The target was a KTSC domain-containing protein from an unclassified Bradyrhizobium.

Target sequence: MIRAVAALLALLCTSPVTTETINLRGHGEIDLAPFACTDTPRSTVVQRVCYDEARRRLLVNAGGAYSEYCHLPAETYQAFVVAPSMGQFFRQRIASPATPFACDPKN

Starting antibody Fv (chains numbered sequentially; H: marks heavy, L: light, and unprefixed residues belong to the target): VH: EVKLQESGPGLVAPSQSLSITCTVSGFSLTGYGVNWVRQPPGKGLEWLGMISSLSSTFYNSALKSRLSISKDNSKSQVFLKMNSLQTDDTARYYCARDELIDGTLTMDYWGQGTSVTVSS VL: DIELTQSPASLAVSLGQRATISCRASKSLGDSPDADLFWYQQKPGQPPKLLIYLVSKRASGVPDRFWGSGSGTDFTLNIHPVEEEDAATYYCQHLFDDSITFGAGTKLEIK

Modelled complex:
Amino acid sequence: MIRAVAALLALLCTSPVTTETINLRGHGEIDLAPFACTDTPRSTVVQRVCYDEARRRLLVNAGGAYSEYCHLPAETYQAFVVAPSMGQFFRQRIASPATPFACDPKN
Amino acid sequence: EVKLQESGPGLVAPSQSLSITCTVSGFSLTGYGVNWVRQPPGKGLEWLGMISSLSSTFYNSALKSRLSISKDNSKSQVFLKMNSLQTDDTARYYCARDELIDGTLTMDYWGQGTSVTVSS
Amino acid sequence: DIELTQSPASLAVSLGQRATISCRASKSLGDSPDADLFWYQQKPGQPPKLLIYLVSKRASGVPDRFWGSGSGTDFTLNIHPVEEEDAATYYCQHLFDDSITFGAGTKLEIK
Repeated sequence: MIRAVAALLALLCTSPVTTETINLRGHGEIDLAPFACTDTPRSTVVQRVCYDEARRRLLVNAGGAYSEYCHLPAETYQAFVVAPSMGQFFRQRIASPATPFACDPKN
Repeated sequence: EVKLQESGPGLVAPSQSLSITCTVSGFSLTGYGVNWVRQPPGKGLEWLGMISSLSSTFYNSALKSRLSISKDNSKSQVFLKMNSLQTDDTARYYCARDELIDGTLTMDYWGQGTSVTVSS
Repeated sequence: DIELTQSPASLAVSLGQRATISCRASKSLGDSPDADLFWYQQKPGQPPKLLIYLVSKRASGVPDRFWGSGSGTDFTLNIHPVEEEDAATYYCQHLFDDSITFGAGTKLEIK
């Protein structure tokens, strides 16, 4: 118990605030702190997905470049991460011009 | 200018391991994935595997037990290792860059390939 | 796993005529016009060169005499009019999420 408490405190003391940022094409740097990110080792096209559920914002690394999507419901995010082909889902259901997930420029 | 160049041993004995290096220039390995493709003399193309910009690896399922792909981003090098070589592993080995276009990946730039002969 | 069967294995076509090369997938690639189906050209002594991506879209610098079509399991590459520089081997390629597959190739000769 005492050793476990000391190890936990040492871990907390040596765990600095991690600030990971990424370059978003055309929008500059974005701080990933509010996002839950998942590497996607089953897809050659979709390499990483980061989702901020509170703000309904999705970041996708496809082919080595990040893109941002807005107003994306948690249900759509869940369908995406379990899709049989994440690359096809991304192209057809998220990034398509017919989908409503473009981010508003007012912000 | 985008370039990829393969460098390998040329001649390898059966049962030994193959190591090939793909040296890239004109782009960063942190922004692009790289594929390995081989072609036996007079035969078609066979995809071996790839390494993503985030270092995830993917392999041809028929060859997966013998393959390892890795990279060193700071040296702009991608590495292919294949174990337990047999004579039917004789081929020209290519590396090729992935380019994202319209939501899919294409192999847009290829190296010239390096010839590997597996013979006793 | 998806297999790609190309036909014919080789063909000879006169200058100015049409060449048609088929690629059949062992499973449907979907009914969308943008399936992950690609065509490459390889001339002797050269690496492959991308011609067509997503069934029908031409890569940069590829002339309009090359075009692709198809859906489901059946896809074609067409070349019209055929020119001398088109003598090459043509490969179809499929990309699924975690894997890439090539067809066995079709050799085009100019007679």

All structures and binding effects described here were predicted by computation rather than measured.

## Candidate 1

Per the model, H:G31S with L:S99A probably left recognition of the target intact. H:31 in CDR-H1 only grazed G63 and G64 as either residue, and L:99 in CDR-L3 made no steady contact. The starting design was kept.

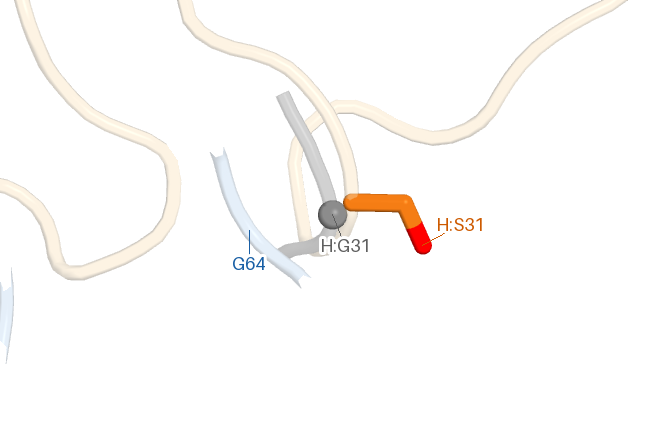
H:G31S beside G64, with the old side chain gray, the new one orange and target residues blue. Each close-up shows one of several predicted models, with close polar atoms joined by dashes; some don't hold up in repeat predictions, and the text doesn't count them.

## Candidate 2

The modelled interaction of the H:F58L, H:L100V variant lost strength against the starting design. In CDR-H2, H:F58 had lain along the P41–T44 loop, whereas leucine reached only T44. Valine in CDR-H3 still met A62, so the lost aromatic surface seemed the likelier cause. Neither substitution was kept.

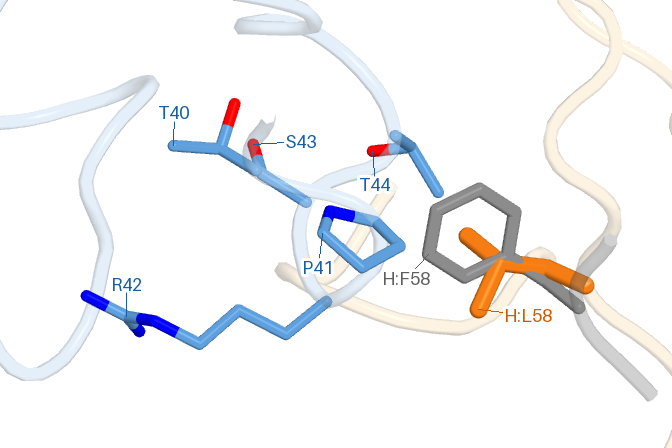
H:F58L with target residues T40 to T44.

## Candidate 3

H:D98S with L:F96S was predicted to improve binding, giving a new best design so far. In CDR-L3, L:96 exchanged packing against S85 for a backbone hydrogen bond to T44. H:S52 gained a hydrogen bond to Q47, although L:D97 lost its salt bridge with R42. H:98 in CDR-H3 had no steady contact before or after, and the credit could not be divided.

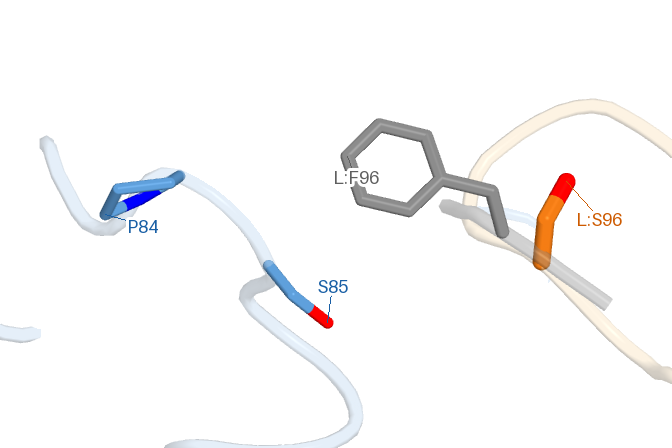
L:F96S near P84 and S85.

## Candidate 4

Binding was computed for H:S56N, H:D102E, L:L95F and L:S99A together, and the result was a large loss. H:N56 added a hydrogen bond to Q47, L:F95 settled against T44 and V45, and the other two stayed peripheral. H:F58 lost contact with R42, but the contacts hardly explained so large a drop. The set was discarded.

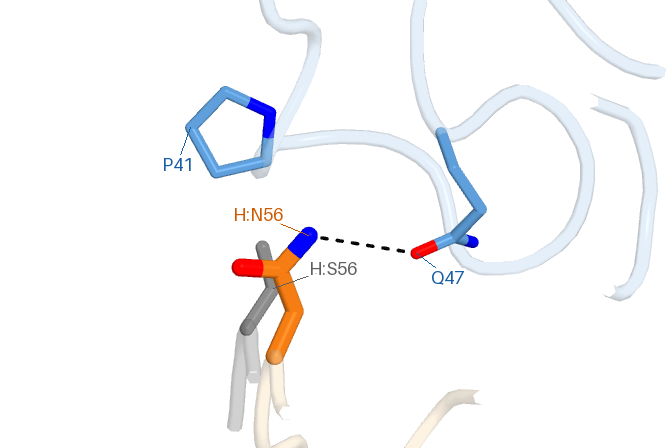
H:S56N with P41 and Q47.

## Candidate 5

Relative to the best design so far, H:F58D with L:A35V made the antibody a far poorer predicted binder, and both were dropped. The complex could not be modelled reliably. Replacing the ring along P41–T44 with a small, charged group plausibly removed important packing, though the CDR-L1 substitution near R91 may have contributed.

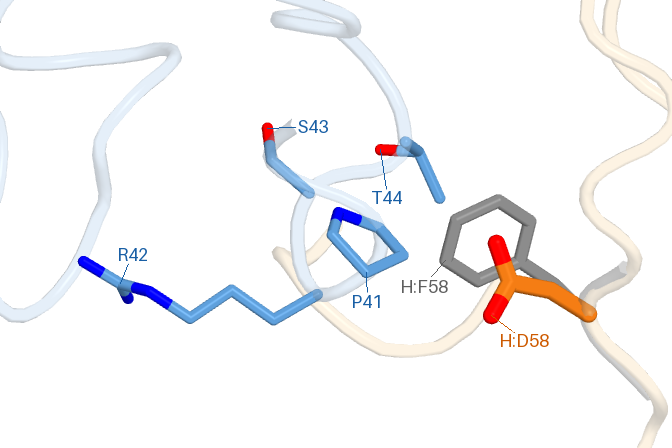
H:F58D, laid onto the earlier design's pose, with P41 to T44.

## Candidate 6

H:G31N with H:S56T was predicted to be neutral for binding. H:N31 stayed at the fringe near G63 and G64, and threonine rested against P41 as serine had. H:S52 lost its hydrogen bond to Q47 at no evident net cost. The pair was not retained.

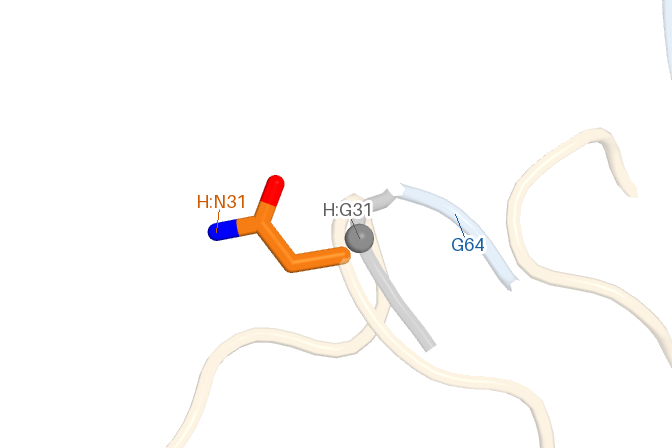
H:G31N beside G64.

## Candidate 7

Per the model, H:L54R, H:F58Y, H:L100F and L:D98K together probably enhanced recognition, and all were carried forward.

H:R54 in CDR-H2 kept leucine's packing against Q47 and R48 and added a salt bridge with D39, despite lying near the like charge of R48. H:Y58 still covered P41, S43 and T44 and, now bearing a hydroxyl, hydrogen-bonded to Q47 and the backbone of P41 and S43. H:F100 reached beyond A62 to V45 and G63, while L:K98 only brushed T44. The new polar contacts offered a plausible explanation, but no substitution was tested alone.

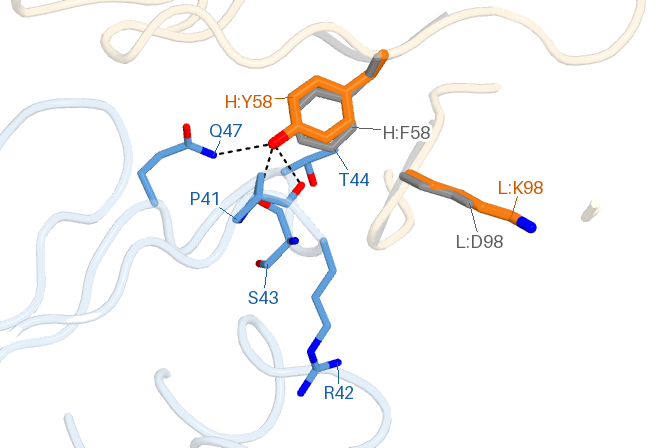
H:F58Y and L:D98K with P41 to T44 and Q47.

## Candidate 8

The predicted interaction of the H:S52I, L:L54F variant lost much strength against the best design so far. Isoleucine still touched Q47 but could not hydrogen-bond to it, and H:Y58 lost its own bond to Q47, although H:S53 gained one. In CDR-L2, phenylalanine lay against R91 as leucine had. A branched hydrophobe may have suited the polar surroundings of Q47 poorly. Both were rejected.

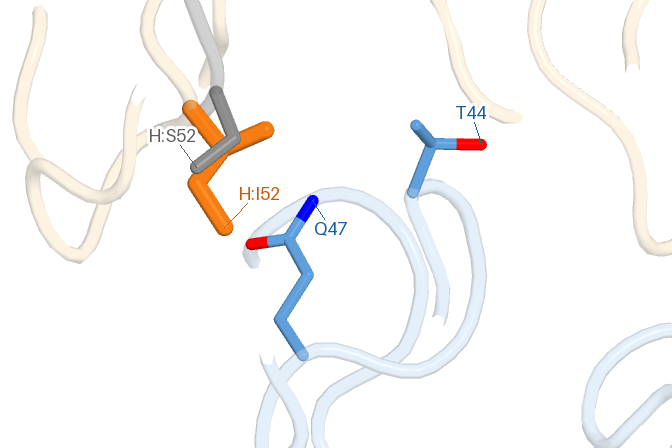
H:S52I with T44 and Q47.

## Candidate 9

L:D36L with L:S96N was predicted to impair binding severely, and neither was kept. L:N96 preserved the backbone bond to T44. In CDR-L1, however, leucine could only lean against the helix residue R91, where aspartate had formed a salt bridge. L:D34 also lost its salt bridge with R91, and H:G103 its backbone hydrogen bond, suggesting that this arginine needed polar partners.

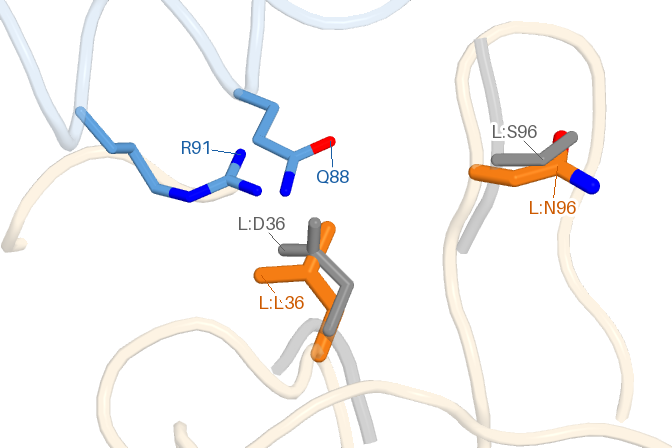
L:D36L and L:S96N, with Q88 and R91 drawn.

## Candidate 10

Binding was modelled for H:G31Y with L:D36E, and the result was a large loss. Glutamate retained the R91 salt bridge and tyrosine only skimmed G63 and G64, while H:S53 lost a hydrogen bond to the G64 backbone. These contacts did not settle whether the longer acid or the bulky ring was responsible. The pair was dropped.

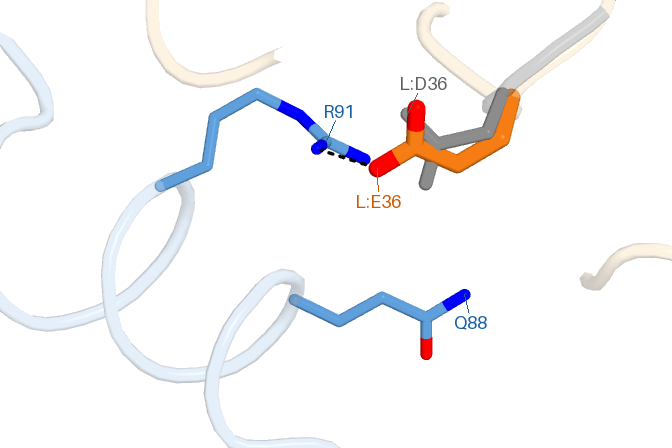
L:D36E with Q88 and R91.

## Candidate 11

Relative to the best design so far, H:S56I with L:S96T made the antibody a poorer predicted binder. Isoleucine made fuller contact with P41 than serine had, and L:T96 kept the backbone bond to T44. The contacts gave no reason for the decline, and both serines stayed.

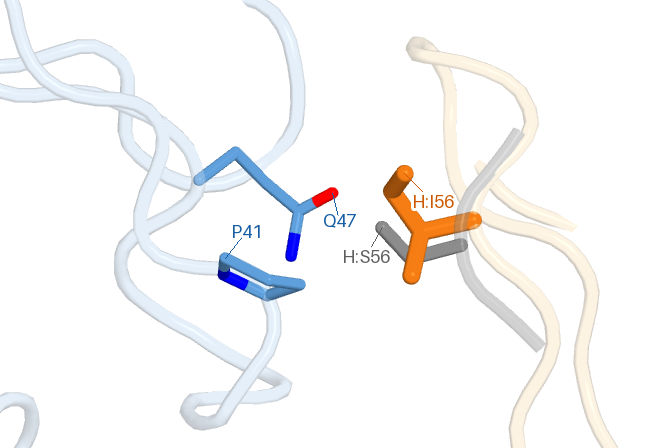
H:S56I with P41 and Q47.

## Candidate 12

H:G33N with H:F100L was predicted to be beneficial for binding and became the best design so far. In CDR-H1, asparagine lightly touched T44 and G63, where glycine had made no steady contact. The restored leucine at H:100 kept A62 but gave up V45 and G63. The contacts did not explain the gain, though the larger ring appeared dispensable here.

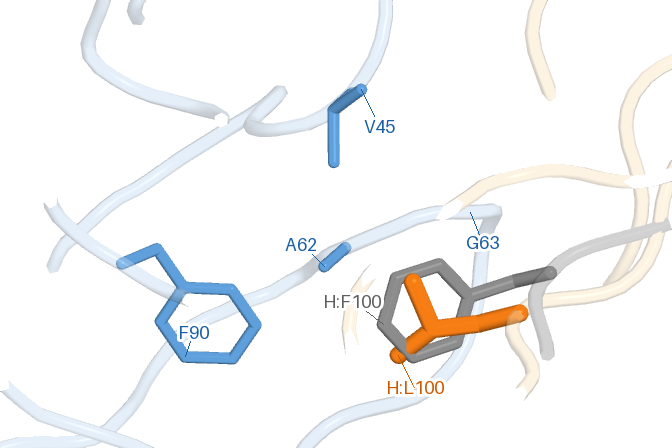
H:F100L with V45, A62, G63 and F90.

## Candidate 13

Per the model, H:M50I with H:G103L probably impaired recognition greatly, leaving no trustworthy arrangement of the complex. H:M50 in CDR-H2 had rested against T44, and H:G103 in CDR-H3 had lain near V45, G87, F90 and R91. Leucine may have crowded that space, or isoleucine may have fitted T44 poorly. Neither was kept.

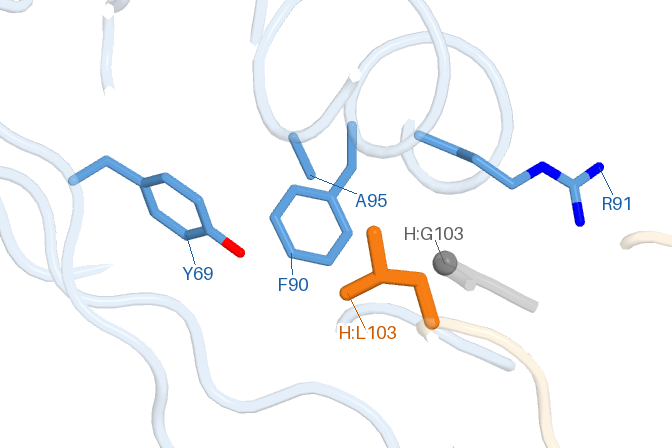
H:G103L with Y69, F90, R91 and A95.

## Candidate 14

The computed interaction of the H:S52N, H:Y58F variant kept about the strength of the best design so far. Both positions lost their hydrogen bonds but retained their packing, while H:N33 and H:S53 formed bonds to Q47, perhaps compensating. The ring at H:58 therefore seemed more important than its hydroxyl. The pair was not adopted.

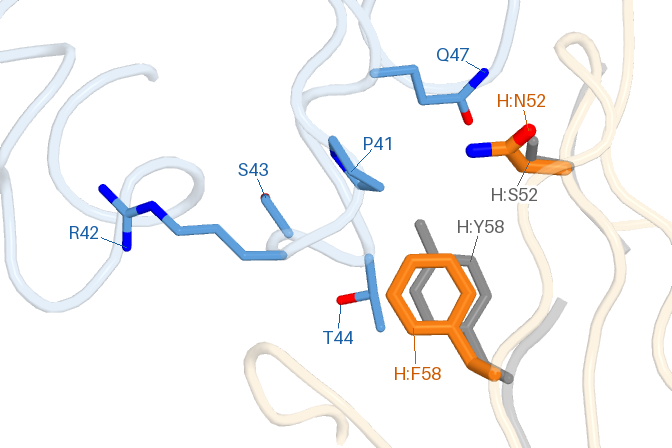
H:Y58F and H:S52N with P41 to T44 and Q47.

## Candidate 15

H:S53Y, H:Y58N, H:D102L and H:G103A together were predicted to weaken binding severely, and no dependable binding mode emerged. The set removed the ring from P41–T44, added bulk near N61 and G64, and altered CDR-H3 beside R91. Any of these could have mattered, although every candidate lacking an aromatic H:58 had fared worse. All were discarded.

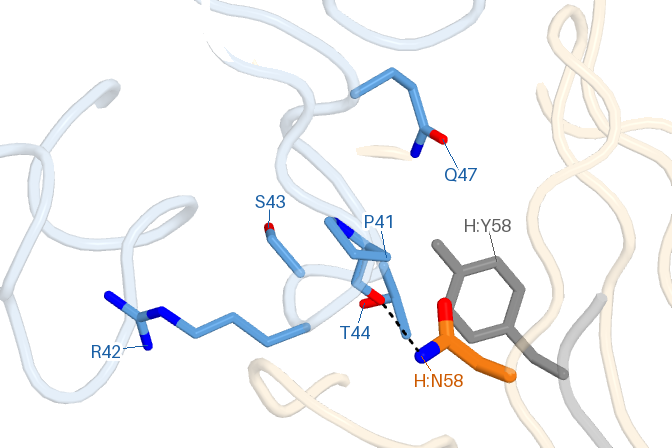
H:Y58N with P41 to T44 and Q47.

## Candidate 16

Binding was predicted for H:G31S with H:S52N, and the result was approximate parity. H:S31 remained peripheral. H:N52 touched Q47 without serine's hydrogen bond, and H:Y58 lost its bond to Q47 too, but H:N33 and H:S53 again stepped in. Q47 appeared to accept different polar partners. The best design so far was unchanged.

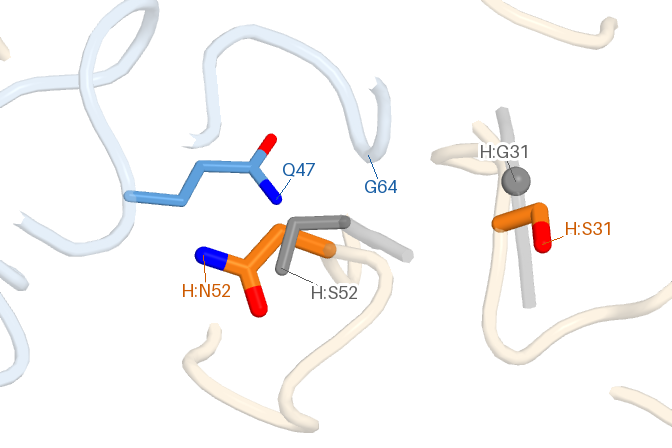
H:G31S and H:S52N with Q47 and G64.

## Candidate 17

Relative to the best design so far, H:G31S with L:S32A made the antibody a roughly equivalent predicted binder. H:S31 only brushed R25 and G63–A65, and L:32 in CDR-L1 grazed Q92 as either residue, consistent with both lying at the rim. Neither was kept.

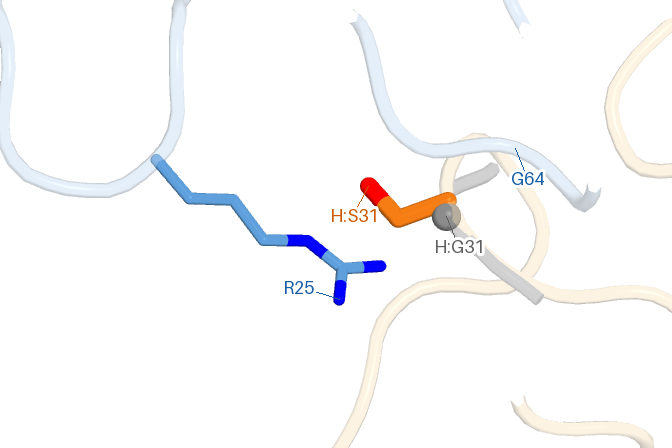
H:G31S with R25 and G64.

## What the predictions favor

Candidate 12 was the best overall, with a confidently modelled interface and far better predicted binding than the start. It carried H:G33N, H:L54R, H:F58Y, H:D98S, L:F96S and L:D98K.

Final sequence: VH: EVKLQESGPGLVAPSQSLSITCTVSGFSLTGYNVNWVRQPPGKGLEWLGMISSRSSTYYNSALKSRLSISKDNSKSQVFLKMNSLQTDDTARYYCARSELIDGTLTMDYWGQGTSVTVSS VL: DIELTQSPASLAVSLGQRATISCRASKSLGDSPDADLFWYQQKPGQPPKLLIYLVSKRASGVPDRFWGSGSGTDFTLNIHPVEEEDAATYYCQHLSDKSITFGAGTKLEIK

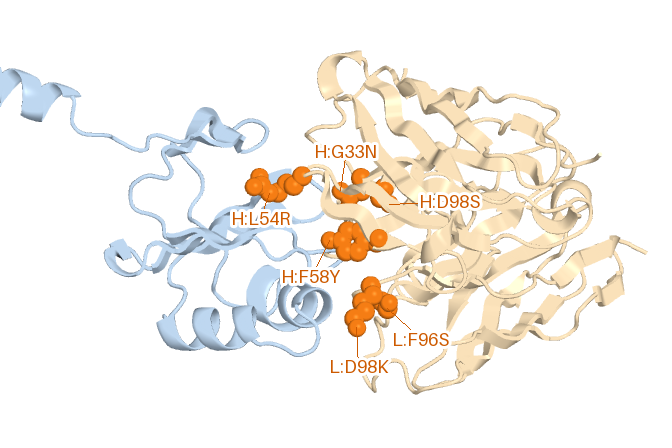
The final complex, with the target pale blue, the binder pale orange and side chains differing from the start as orange spheres.

Along the target's P41–V45 loop, the predictions favored an aromatic H:58, either tyrosine or phenylalanine, with H:M50 against T44 and H:L105 against V45. L:S96 and L:D97 held T44 through their backbones, and L:D97 also hydrogen-bonded to S85. Leucine at H:100 sufficed for A62.

Around Q47, they favored small polar side chains, with serine or asparagine at H:52, and nearby an arginine at H:54 reaching D39. R91 was best served by the aspartates L:D34 and L:D36, with L:L54 alongside.

The changes to avoid, all inferred from combined substitutions, were a non-aromatic H:58, isoleucine at H:52 or H:56, any side chain at H:G103, and replacement of L:D36, possibly even by glutamate. Small substitutions at the rim positions H:31 and L:32 were tolerated but brought no predicted gain.